A nanobody against a HisJ family histidinol phosphate phosphatase

This site on a HisJ family histidinol phosphate phosphatase mixes charged side chains, exposed backbone and nonpolar patches. A binder must cover the hydrocarbon while compensating the polar groups for the water they lose. The structures and binding effects described here, however plausible, are computed rather than measured.

Target sequence: MITVDLHTHTIASGHGSTATIGQMARAASERGLRLLGISDHGPATPGAAFSSYFQNLAFAPREHFGVRLLYGVEANILDGGGLDLDNSVLARLDYVIASMHRPPRSVIYHGRDDIEAYRDRNTKDYIEAMSNPLVRIIGHPDNSQFPYCVHRLTDAAAECKVILEVNEASLGPDGYHRVAGLDTEQNYRILIKLCKKKGIPLLISSDSHGPDRIGQADRALFLLREQDFPRDLLVNEHPELLSVPRQPLRSSQPAQTGPDTGALPLS

Starting nanobody: QVQLQESGGGLVQPGGSLRLSCAASGDVDGIKKMGWYRQSPGKQRELVATINWLGFIMHVYSVKGRFTISRENAKNAWYLQMNSLKPEDTGVYYCHALTDGGQDSWGQGTQVTVSS

Numbering runs sequentially along each chain, without an antibody scheme. Each mutant is made from and compared with the reference, the best design so far.

The first mutant changes Leu98 to Gln in the binder's CDR3, where leucine only grazes target Arg92. For binding, the substitution is predicted to be very harmful, and leucine stays. No reliable pose emerges, but a polar amide may be costly to bury here.

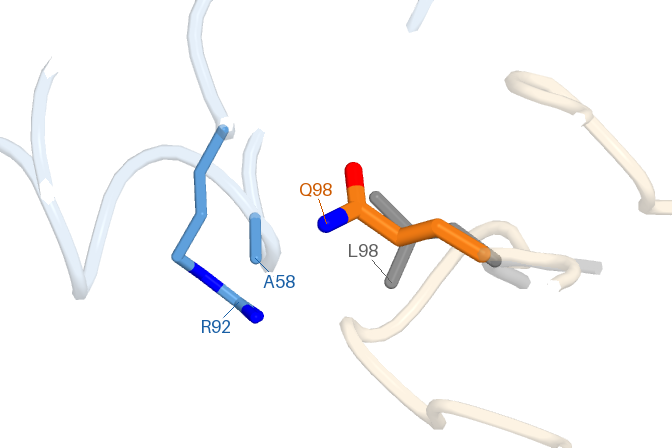
Leu98 to Gln near target Ala58 and Arg92, with the old side chain gray, the new one orange and target residues blue. Only one of the repeated predictions is pictured each time, with dashes for its possible hydrogen bonds; the text goes by what most predictions agree on, which may be fewer bonds.

In CDR2, Phe56 rests on target Pro239. Where Phe56 is changed to Leu, predicted affinity climbs, and this mutant becomes the reference. The leucine meets target Leu70 and Leu242 instead, and binder Tyr61 gains contact with target Gln247. A smaller aliphatic group probably fits these leucines better than a flat ring does.

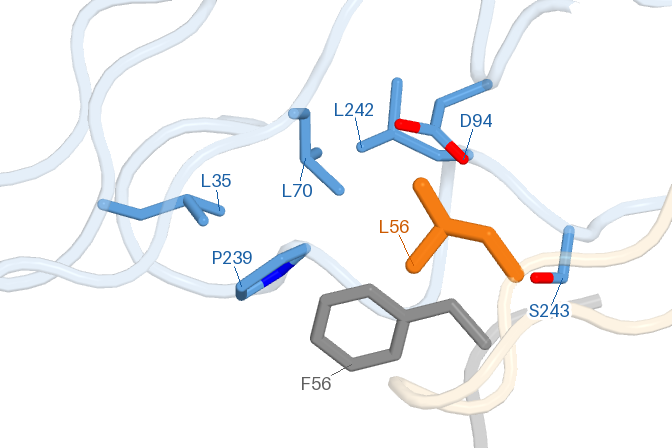
Phe56 to Leu, with target Leu70, Pro239 and Leu242.

Gly55 to Leu and Asp100 to Arg come together. The glycine backbone hydrogen-bonds to target Ser243, and the aspartate forms a salt bridge with target Arg62. The modelled complex is much looser than with the reference, so neither is kept. The backbone bond survives, but Arg100 merely brushes target Ala58. Charge reversal beside Arg62 is a likely cause, though added bulk at 55 may contribute.

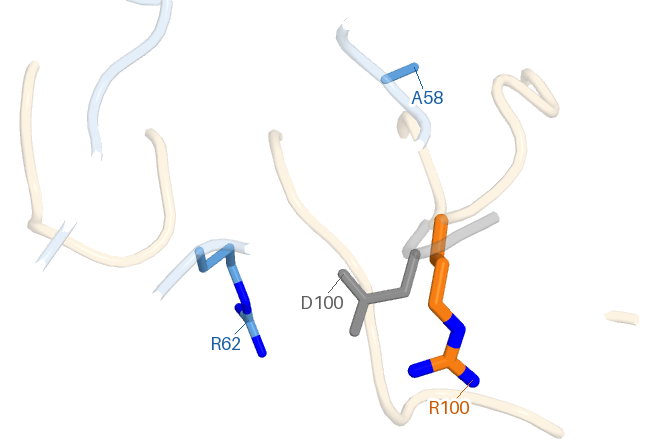
Asp100 to Arg, with target Ala58 and Arg62.

Leu54 to Gly removes a binder side chain that lies against target Arg68 and Leu70. The prediction is a far poorer binder, and the reference stands. No dependable pose is found; lost nonpolar contact and a more flexible CDR2 are both plausible reasons.

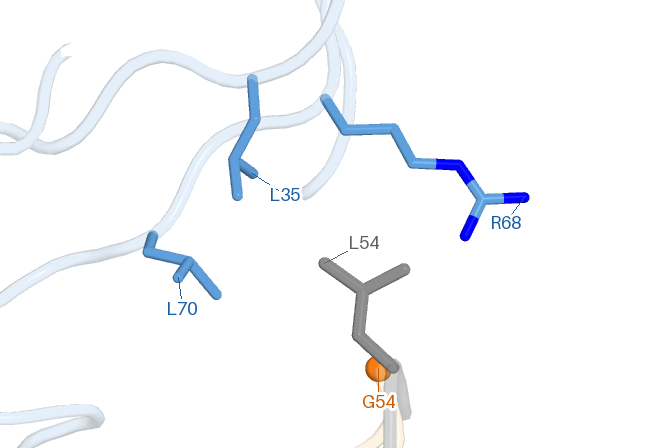
Leu54 to Gly, with target Leu35, Arg68 and Leu70.

The next mutant combines Asp29 to Trp in CDR1 with Asp104 to Thr in CDR3. The Asp29 backbone hydrogen-bonds to target Arg62, while Asp104 forms a salt bridge with target Arg92. The pair is computed to be very harmful and is dropped. The mutant cannot be placed with confidence. Threonine lacks the charge for the bridge, but the bulky tryptophan could also be responsible.

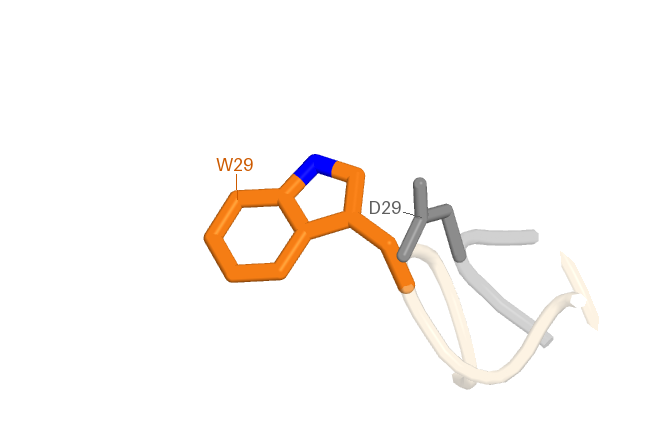
Asp29 to Trp, with no target residue close enough to draw.

Lys32 to Ile is paired with Asp104 to Glu, again altering the partner of target Arg92. Binder Lys32 hydrogen-bonds to the target backbone at Ala58 and Ala60 and leans on Arg62. Expected affinity falls steeply, leaving the reference unchanged. No clear binding mode remains. Isoleucine's side chain cannot donate those bonds, and glutamate may misplace its charge, but the effects are not separable.

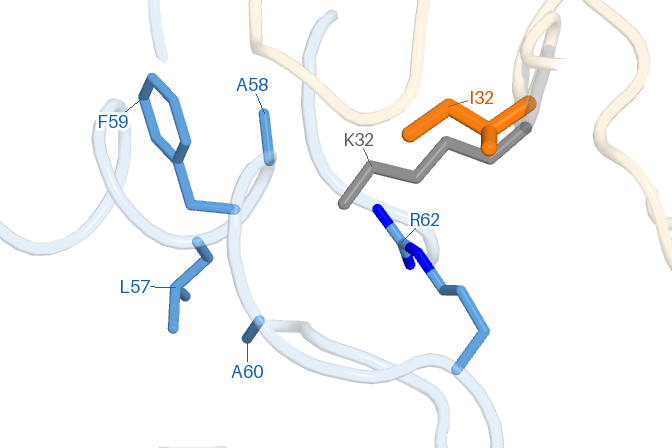
Lys32 to Ile, with target Leu57 through Ala60 and Arg62.

Leu54 to Ile and Asp100 to Glu alter, respectively, the contact with target Arg68 and Leu70 and the bridge to target Arg62. The complex is predicted to be tighter, and both enter the reference. Ile54 keeps its partners and adds target Leu35. Glu100 retains the bridge, bonds to the Arg62 backbone and touches target Pro61, while binder Lys32, Leu98 and Gly101 all engage target Phe59. Preserving the chemistry while adjusting shape and reach seems to help, though neither substitution can be credited alone.

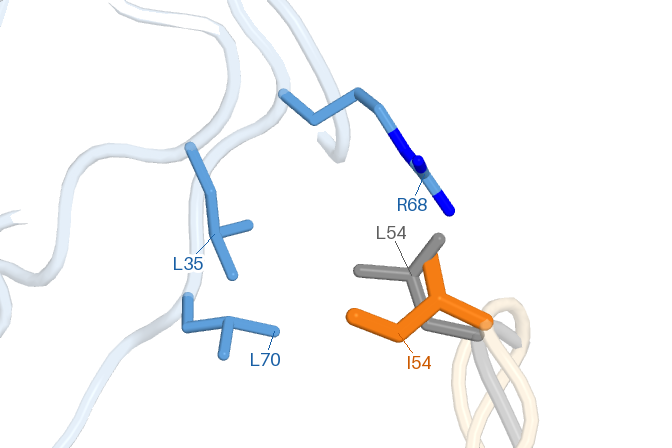
Leu54 to Ile, with target Leu35, Arg68 and Leu70.

Another mutant takes Trp53 to Glu and Ile57 to Leu. The tryptophan lies against target Arg62 and Arg68; the isoleucine touches target Ser243 and bonds to it through the backbone. The result is expected to bind far more poorly and is set aside. Glu53 forms a salt bridge with Arg62 and Leu57 adds target Pro245, but the pose shifts, and binder Ile31 and Lys32 lose their contacts with Arg62. The broad indole may hold an arrangement that an ion pair cannot.

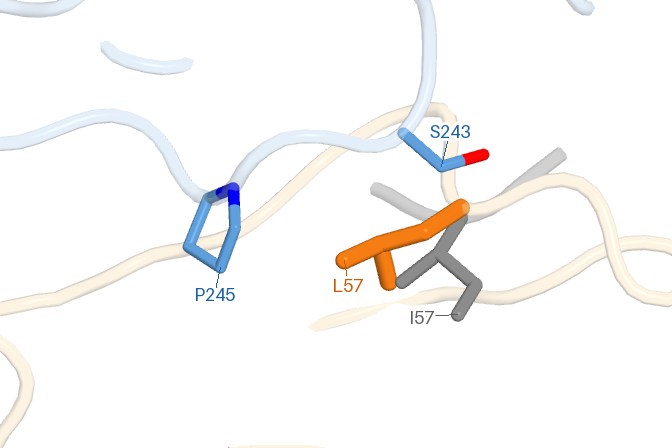
Ile57 to Leu, with target Ser243 and Pro245.

Met58 to Ser shortens a CDR2 side chain that sits against target Leu134. The substitution is predicted to harm binding, and methionine stays. Serine scarcely reaches the leucine, suggesting that nonpolar length matters here.

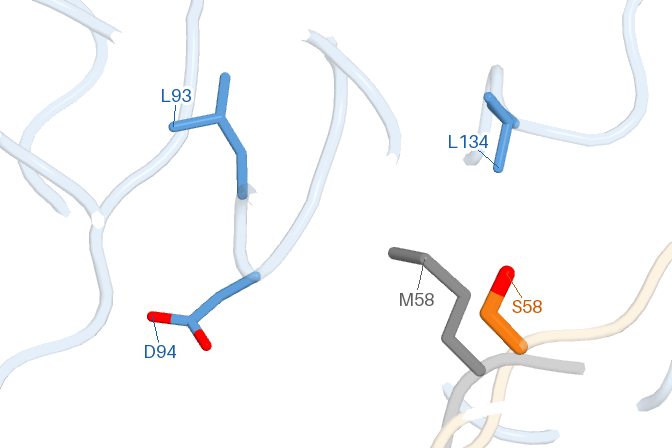
Met58 to Ser, with target Leu93, Asp94 and Leu134.

Asp29 to Ala and Ile31 to Val trim two CDR1 residues whose backbones bond to target Arg62. Modelled affinity slips, and neither is retained. Both bonds persist, and binder Lys32 gains one to the backbone of target Leu57. However, binder Lys32 and Leu98 leave target Phe59, and Glu100 leaves target Pro61. The trimmed side chains may support the neighboring loops indirectly.

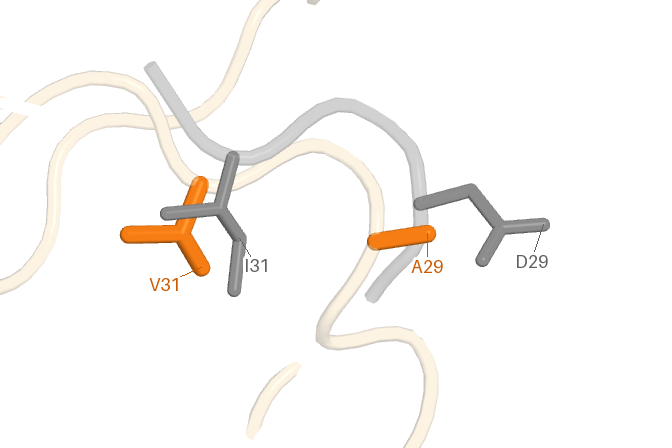
Ile31 to Val and Asp29 to Ala, with no target residue near enough to show.

Asp104 to Gly, made alone, removes the side chain that pairs with target Arg92 and now also touches target Phe59. The computed complex is much looser, so aspartate remains. Glycine makes no lasting contact, and binder Tyr61 loses target Arg246. The salt bridge probably matters, although the earlier glutamate mutant shows that keeping the charge is no guarantee.

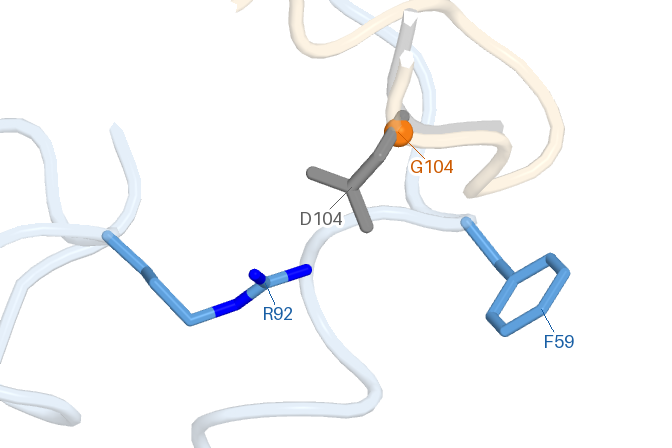
Asp104 to Gly, with target Phe59 and Arg92.

Met34 to Val accompanies Leu98 to Phe. The methionine has no persistent target contact, while the leucine rests on target Phe59. The prediction is a better binder, which becomes the reference. Phe98 lies against target Ala58 and Arg92, and binder Lys32 gains contact with Ala58 and a bond to the backbone of target Leu57. A larger nonpolar face at 98 may help, consistent with the glutamine result, but Val34, still off the interface, could act indirectly.

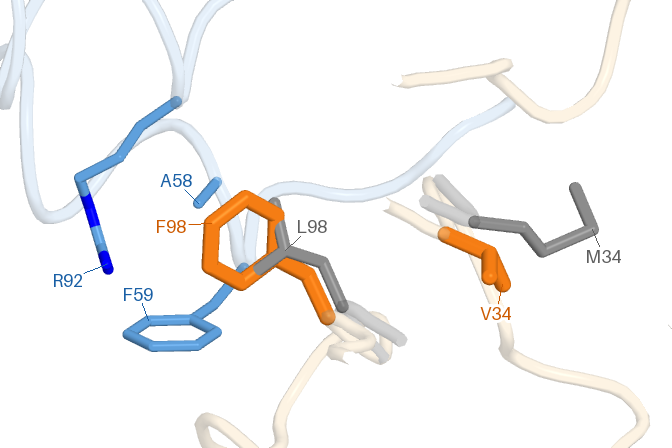
Leu98 to Phe and Met34 to Val, with target Ala58, Phe59 and Arg92.

Asn52 to Thr changes a CDR2 residue that hydrogen-bonds to target Asp94. The predicted effect is very harmful, and asparagine is kept. No trustworthy pose results; the shorter, branched threonine may miss the carboxylate or distort the loop.

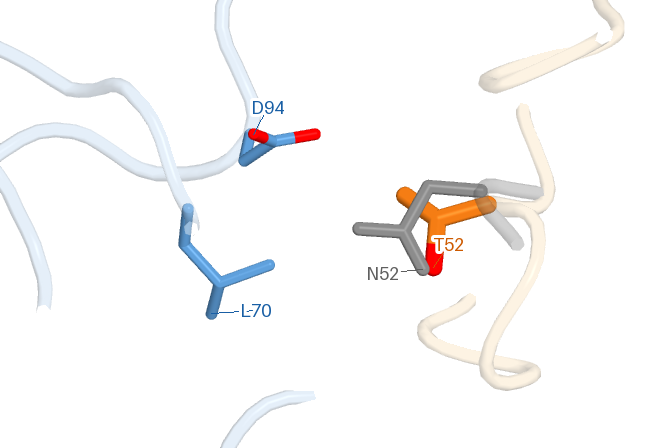
Asn52 to Thr laid onto the reference pose, with target Leu70 and Asp94.

Met58 to His comes with Gly102 to Met. The methionine now contacts target Ala91, Tyr95 and Leu134, and the glycine skims target Phe59. Computed affinity drops sharply, and both are discarded. With no credible pose, contacts cannot explain the loss. A polar group at 58 may fit poorly, as serine seemed to, or CDR3 may need its glycine.

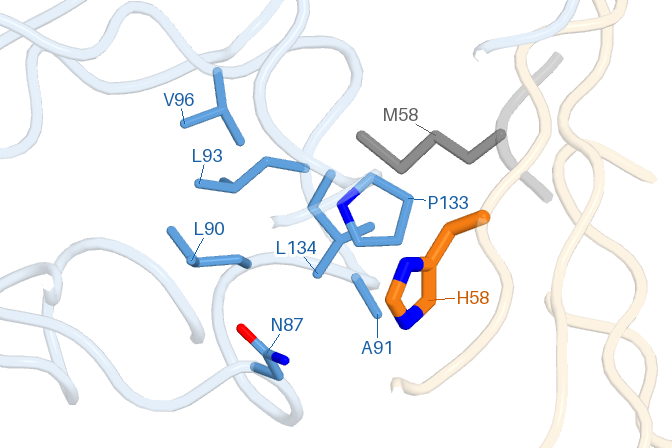
Met58 to His, with target Leu90, Ala91, Leu93 and Leu134.

The best design carries Met34 to Val, Leu54 to Ile, Phe56 to Leu, Leu98 to Phe and Asp100 to Glu. It is predicted to bind far better than the starting nanobody, with a confidently modelled interface.

Final sequence: QVQLQESGGGLVQPGGSLRLSCAASGDVDGIKKVGWYRQSPGKQRELVATINWIGLIMHVYSVKGRFTISRENAKNAWYLQMNSLKPEDTGVYYCHAFTEGGQDSWGQGTQVTVSS

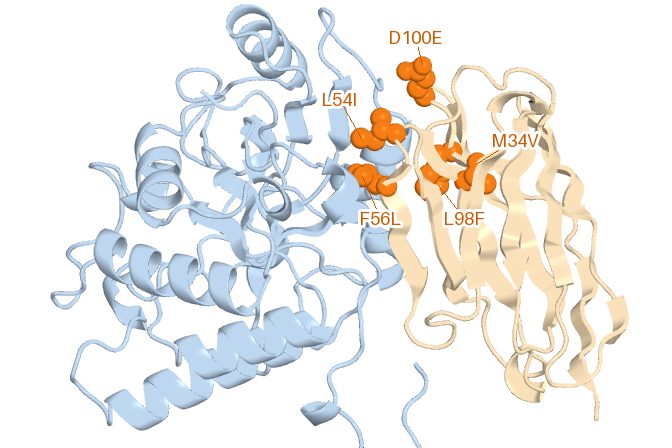
The final complex, with the target pale blue, the binder pale orange and the substituted side chains as orange spheres.

The predictions favor a binder that meets target Arg62 and Arg92 with carboxylates, Glu100 and Asp104, and flanks them with aromatic rings, Trp53 and Phe98. They favor aliphatic residues at binder positions 54 and 56 against target Leu35, Leu70 and Leu242, and a long nonpolar side chain at 58 against target Leu134. Binder Lys32 supplies hydrogen bonds to the target backbone, and Asn52 supplies one to target Asp94.

Single substitutions argue against glycine at 54 or 104, serine at 58, glutamine at 98 and threonine at 52. Paired substitutions argue, less directly, against a positive charge at 100, trimming residues 29 and 31, and giving up Lys32 or Trp53.